Side-chain changes in a minibinder against an HMA domain-containing protein

The target was an HMA domain-containing protein from Mesangiospermae, or possibly one domain of it.

Target sequence: MANVVELKVGLHCDECIKKILKTIKKIEDIETYDVDKQLNKVTVTGNVTNEEVIKVLHKIGKQASNWDQQSSC

Starting minibinder sequence: SLSIRVYVFKLSEVGSVEELKRKVLSLVRRLLPDAPVLVERARRMLDAVEPYEVEIEVVESPDERRVDIEMFLKDGSIRMIRLIKPKPG

All structures and effects on binding described here were predicted by computation, and none was measured.

The first step, S77D+I78Y+R79V, came out far behind the starting design in the prediction. In the binder's fourth strand, Ile78 had rested against target Leu21 and shared a backbone hydrogen bond with target Val35, while Arg79 had formed a salt bridge with target Asp34. The variant could not be placed reliably. Crowding at position 78, the missing positive charge and a new acid near target Asp36 were all possible causes. The starting design remained the parent, the best design so far and the basis for the next step.

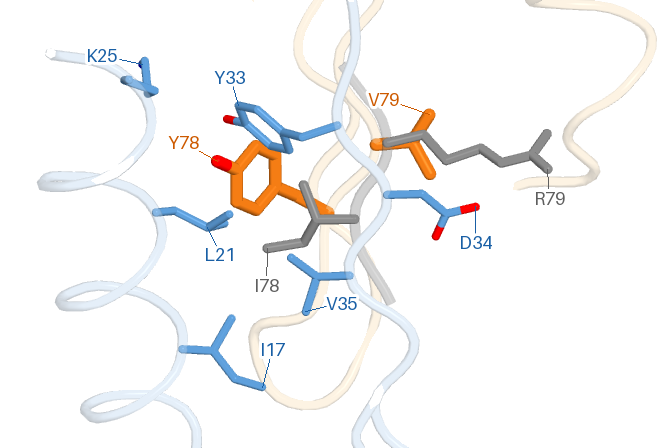
I78Y and R79V laid onto the parent's pose, with old side chains in gray, new ones in orange, and target residues including Leu21, Asp34 and Val35 in blue. Here and below, any dashes link polar atoms that lie close in one sampled model; the text follows the consensus of the predictions, so the two can differ.

E70Y+I78V+R82V was a far poorer predicted binder than the parent. Binder Glu70, in the third strand, had made a salt bridge to target Lys25 and a hydrogen bond to target Tyr33. Binder Arg82 had hydrogen-bonded to the target backbone at Lys25, Ile27 and Glu28, which a valine side chain cannot do. No dependable complex emerged, and the effects of the three mutations could not be separated.

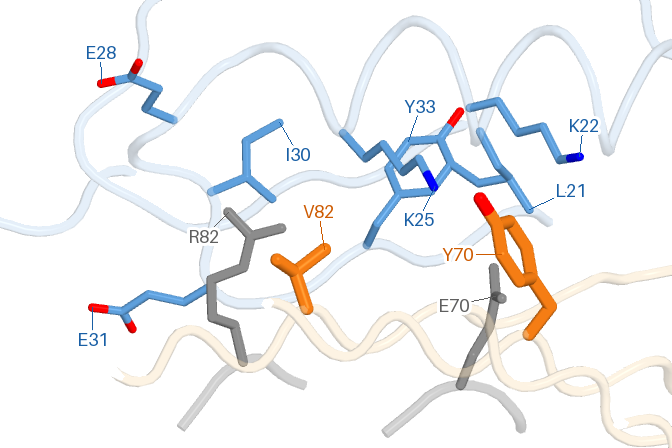
R82V and E70Y, with target residues including Lys25, Glu28, Glu31 and Tyr33.

R79K came out ahead in the prediction and became the parent. Like the arginine, binder Lys79 lay against target Asp34 and paired with its charge. Elsewhere, target Lys25 switched its salt bridge from binder Glu70 to binder Glu57. The local chemistry was preserved, and the contacts did not clearly explain the gain.

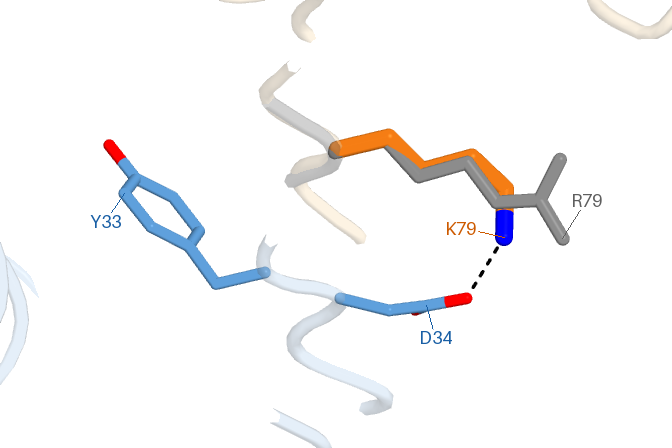
R79K beside target Tyr33 and Asp34.

With R82S, the design fell behind the new parent in the prediction. Binder Ser82 kept the main-chain hydrogen bond and contact with target Glu31, but lost the bonds to the target backbone at Lys25, Ile27 and Glu28 and the contact with target Ile30. Arginine can donate hydrogen bonds to several carbonyls at once, and serine was probably too short to substitute.

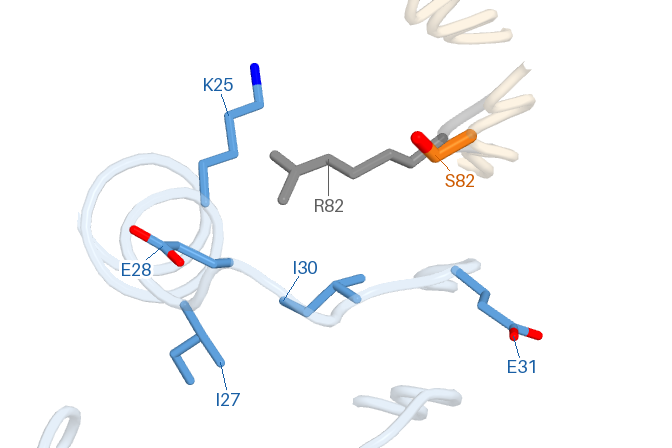
R82S with target Lys25, Ile27, Glu28, Ile30 and Glu31.

E57D+S77W+I78L gave a much poorer predicted binder. In the parent, Glu57 reached from the second strand to target Lys25, Ser77 hydrogen-bonded to the backbone of target Val35, and Ile78 met target Leu21. A shorter acid, a bulky indole or altered branching might each have disturbed these contacts, but the variant's placement was too uncertain to tell.

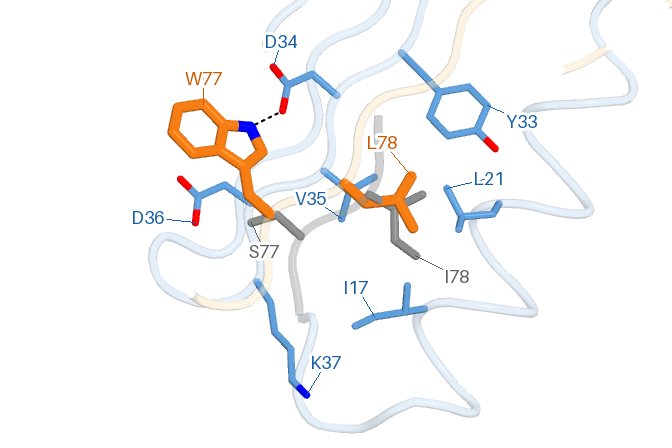
I78L and S77W, with target residues including Leu21, Val35, Asp36 and Lys37.

K79F came out behind in the prediction. The model settled on no trustworthy arrangement, but phenylalanine cannot replace the salt bridge from binder Lys79 to target Asp34. Since both arginine and lysine made that bridge, positive charge appeared to matter here.

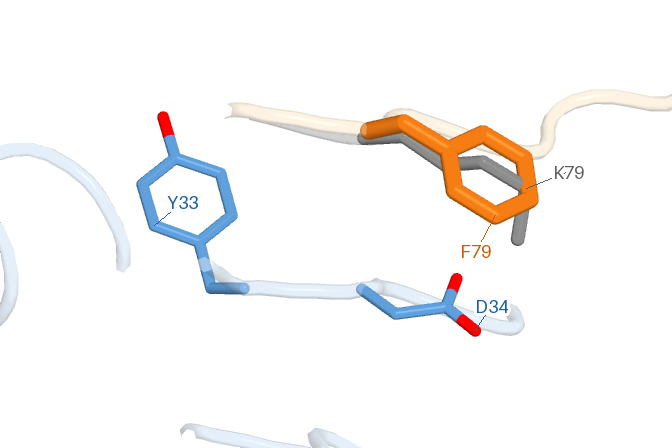
K79F beside target Tyr33 and Asp34.

K79P, at the same position, landed far behind the parent in the prediction. It too lacked a reliable pose. Proline removes the charge facing target Asp34, and it also lacks a backbone NH and fits poorly within a strand. Distortion of the binder's fourth strand could explain why it cost more than phenylalanine.

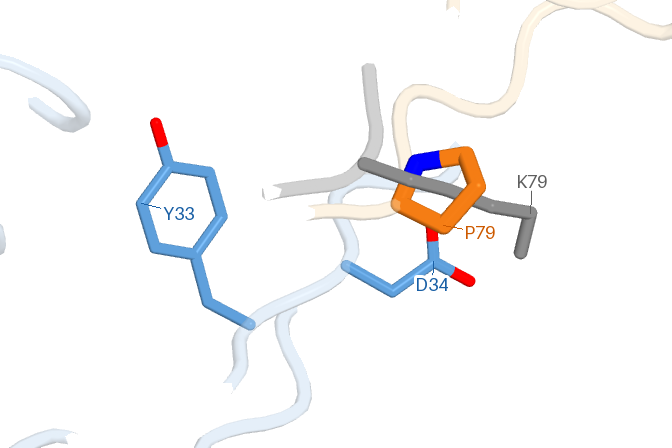
K79P beside target Tyr33 and Asp34.

K74I produced a better predicted binder and was carried forward with R79K. Neither lysine nor isoleucine at this binder loop position touched the target consistently, and the bridge from binder Glu57 to target Lys25 disappeared. The contacts did not account for the improvement.

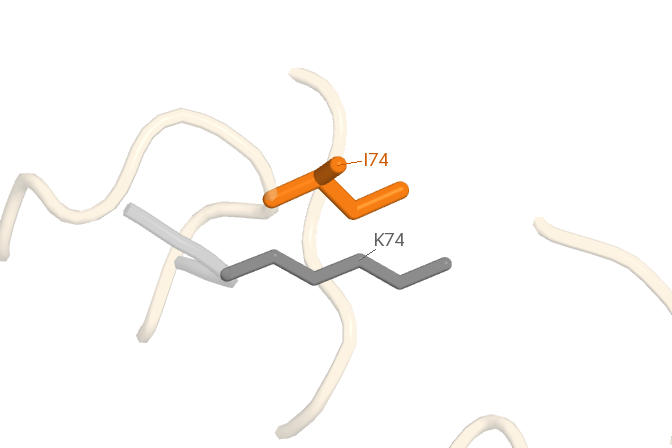
K74I, with no target residue near enough to be drawn.

The step I78L+M80T+R82E came out far behind this parent in the prediction. Binder Met80 had lain against target Ile30 and Tyr33, and binder Arg82 had bonded to the target backbone. The variant's position was unresolved. Glutamate at 82 would face carbonyl oxygens and the target's acidic Glu28 and Glu31, a plausible mismatch, although the other two mutations may have contributed.

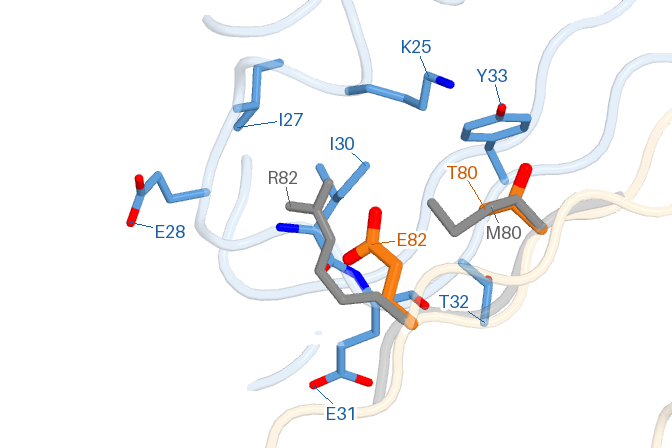
R82E and M80T laid onto the parent's pose, with target residues including Glu28, Ile30, Glu31 and Tyr33.

I78V+M80F+R82K was also a far poorer predicted binder. Binder Val78 kept the isoleucine's contacts, while Phe80 touched target Thr32 and Tyr33 instead of Ile30 and Tyr33. Binder Lys82 still bonded to the target backbone at Glu28 and Glu31, but no longer at Lys25 or Ile27. Positive charge alone may not have been enough at 82, though the ring at 80 could equally have been responsible.

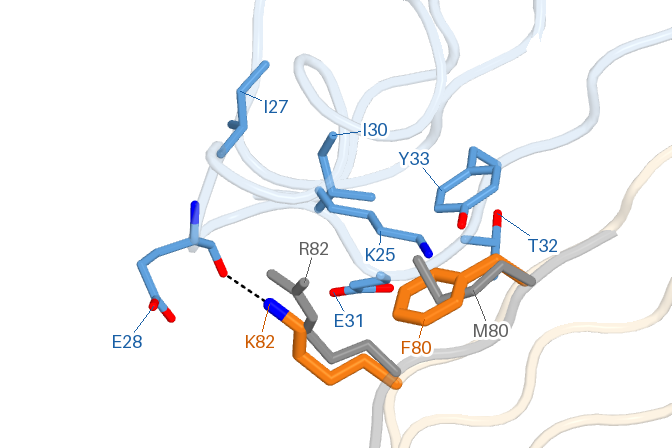
R82K and M80F, with target residues including Lys25, Ile27, Glu28, Thr32 and Tyr33.

D68L+I78V+M80A came out ahead in the prediction, and all three mutations joined the parent. In the binder's third strand, Asp68 had only grazed target Lys25, whereas Leu68 nestled against target Lys25 and Tyr33. Lysine's carbon chain and tyrosine's ring both offer nonpolar surface, which plausibly suited leucine. Binder Val78 retained its contacts with target Leu21 and Val35. Binder Ala80 gave up target Ile30 but kept its contact and backbone bond with Tyr33, and one bond from binder Arg82 moved from target Glu28 to Ile30. This step alone could not assign the credit.

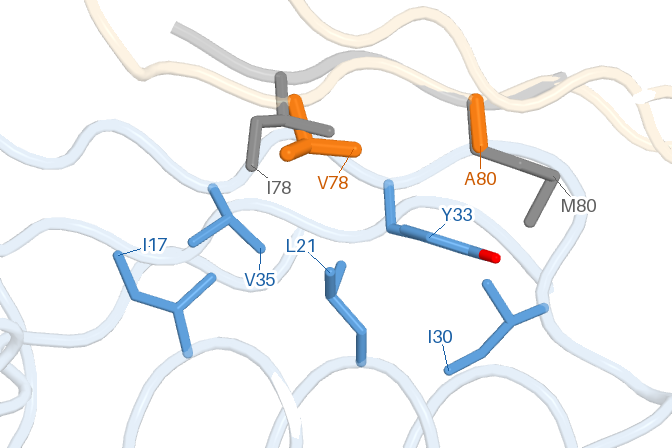
I78V and M80A with target Ile17, Leu21, Ile30, Tyr33 and Val35.

A35S+L68D+A80M dropped far behind the updated parent in the prediction. Binder position 35, in a loop, had no lasting target contact before or after. The restored Asp68 lost the leucine's snug fit against target Lys25 and Tyr33, while Met80 made the same contacts as alanine. Because Val78 stayed, the result suggested that the previous gain depended on position 68, position 80 or both, although an effect of A35S could not be excluded.

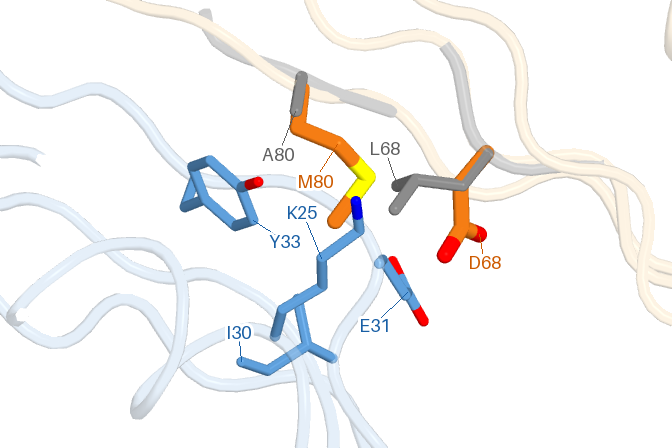
A80M and L68D with target Lys25, Ile30, Glu31 and Tyr33.

R66K finished about level with the parent in the prediction and was not kept. In the binder's third strand, Arg66 had hydrogen-bonded to the backbone of target Glu28, and Lys66 formed a salt bridge with that residue's side chain instead. One polar interaction apparently made up for the other.

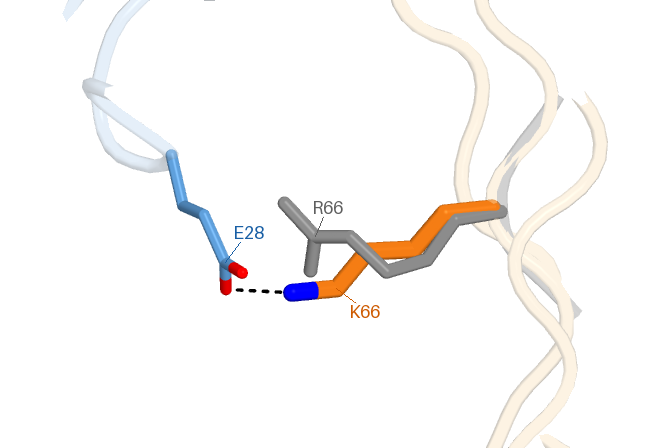
R66K beside target Glu28.

S77K made a much poorer predicted binder. Binder Ser77 had lightly brushed the target from Val35 to Gln38, and the variant had no well-defined placement. A long, positive side chain may have been crowded there or repelled by target Lys37. Even a lightly contacting position could evidently be sensitive to mutation.

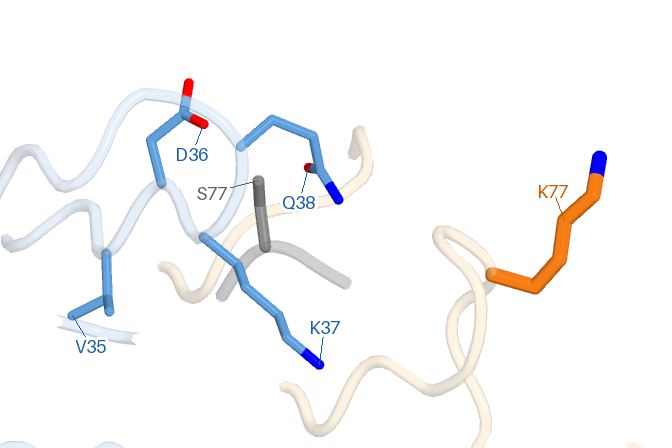
S77K laid onto the parent's pose, with target Val35, Asp36, Lys37 and Gln38.

The prediction put A80Y far behind the parent. Binder Ala80 had sat against target Tyr33, with their backbones hydrogen-bonded. No reliable complex was obtained, but a rigid aromatic ring may have held the two strands apart. That reading also fitted the earlier variant containing Phe80, while flexible methionine had been accommodated.

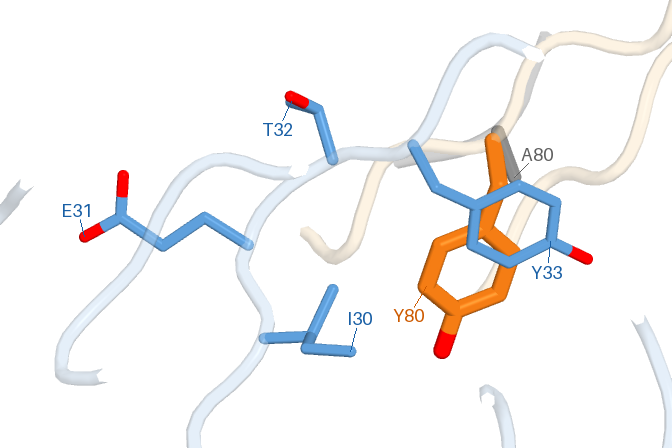
A80Y with target Ile30, Glu31, Thr32 and Tyr33.

L68M was a far poorer predicted binder. Binder Met68 still touched target Tyr33 but lost the leucine's contact with target Lys25. This single mutation showed that position 68 mattered in the model and that being nonpolar was not sufficient. Leucine's branched shape probably let it meet both target residues together.

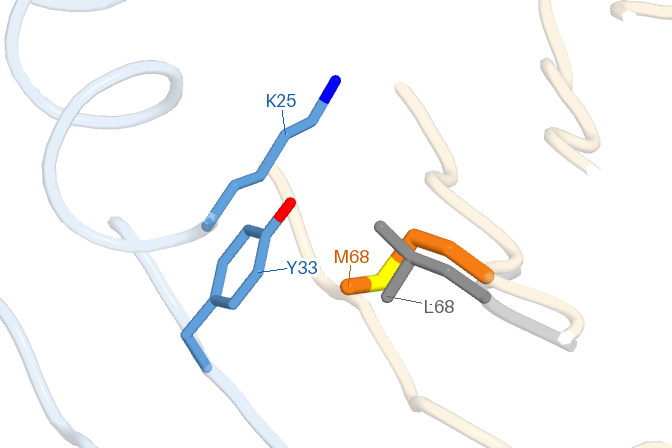
L68M beside target Lys25 and Tyr33.

I81L came out behind in the prediction. Binder Ile81 had rested against target Thr32, whereas Leu81 only skimmed target Glu31 and Thr32. Isoleucine branches closer to the backbone and favors strands, so the swap may have loosened both the contact and the local structure.

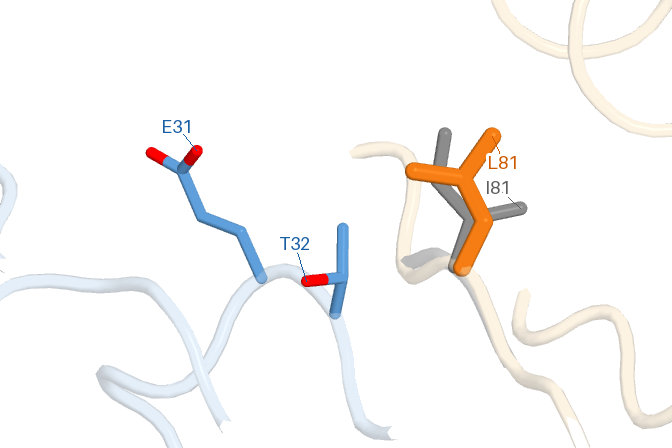
I81L beside target Glu31 and Thr32.

R41K+L68V+V78E fell far behind in the prediction. Binder Arg41, in the second helix, had made only marginal contact with target Glu31. Valine at 68 may have been too short to span target Lys25 and Tyr33, and glutamate at 78 would bring a charge against the target's nonpolar Leu21. The variant could not be positioned with confidence, and no single cause was isolated.

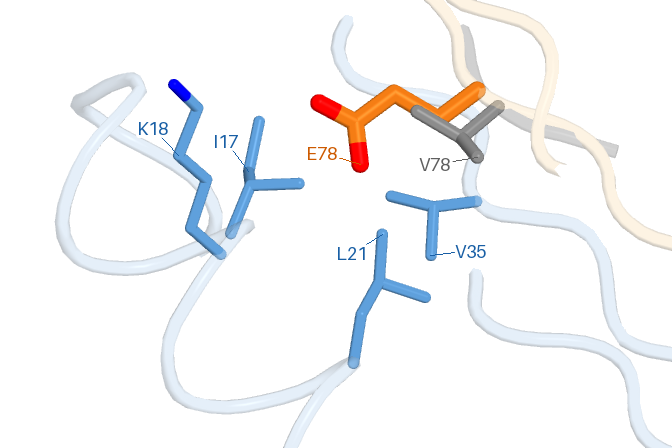
V78E with target Ile17, Lys18, Leu21 and Val35.

The best design overall carried D68L+K74I+I78V+R79K+M80A. It was a far better predicted binder than the starting design, and its interface was modelled with confidence.

Final sequence: SLSIRVYVFKLSEVGSVEELKRKVLSLVRRLLPDAPVLVERARRMLDAVEPYEVEIEVVESPDERRVLIEMFLIDGSVKAIRLIKPKPG

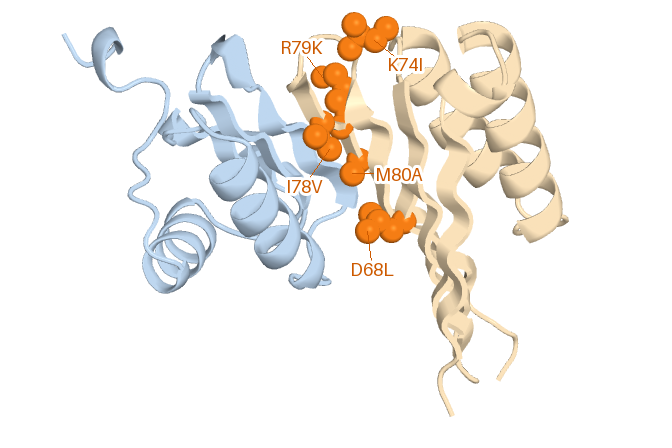
The whole final complex, with the target in pale blue, the binder in pale orange and side chains that differ from the start as orange spheres.

The predictions favored a binder whose fourth strand paired with the target's, through backbone hydrogen bonds from binder positions 78, 80 and 82 to target Val35, Tyr33 and Glu31. Along that binder strand, they favored a small serine at 77, valine or isoleucine at 78 against target Leu21, and a positive residue, preferably lysine, at 79 opposite target Asp34. Alanine at 80 fitted beside target Tyr33, though its benefit over methionine was never isolated. Isoleucine was preferred at 81 against target Thr32, and arginine at 82 for reaching the target backbone around Lys25 to Ile30.

On the binder's third strand, the predictions favored Leu68 against target Lys25 and Tyr33, and accepted either arginine or lysine at 66 near target Glu28. Binder Glu57 and Glu70 added polar contacts to target Lys25 and Tyr33 respectively, but neither was tested alone, and Ile74 was favored for no visible reason. The changes to avoid in the binder, by these predictions, were long or bulky residues at 77, aromatic rings at 80, loss of the charge at 79 (especially to proline), shorter side chains at 82, and even seemingly mild replacements of Leu68 or Ile81.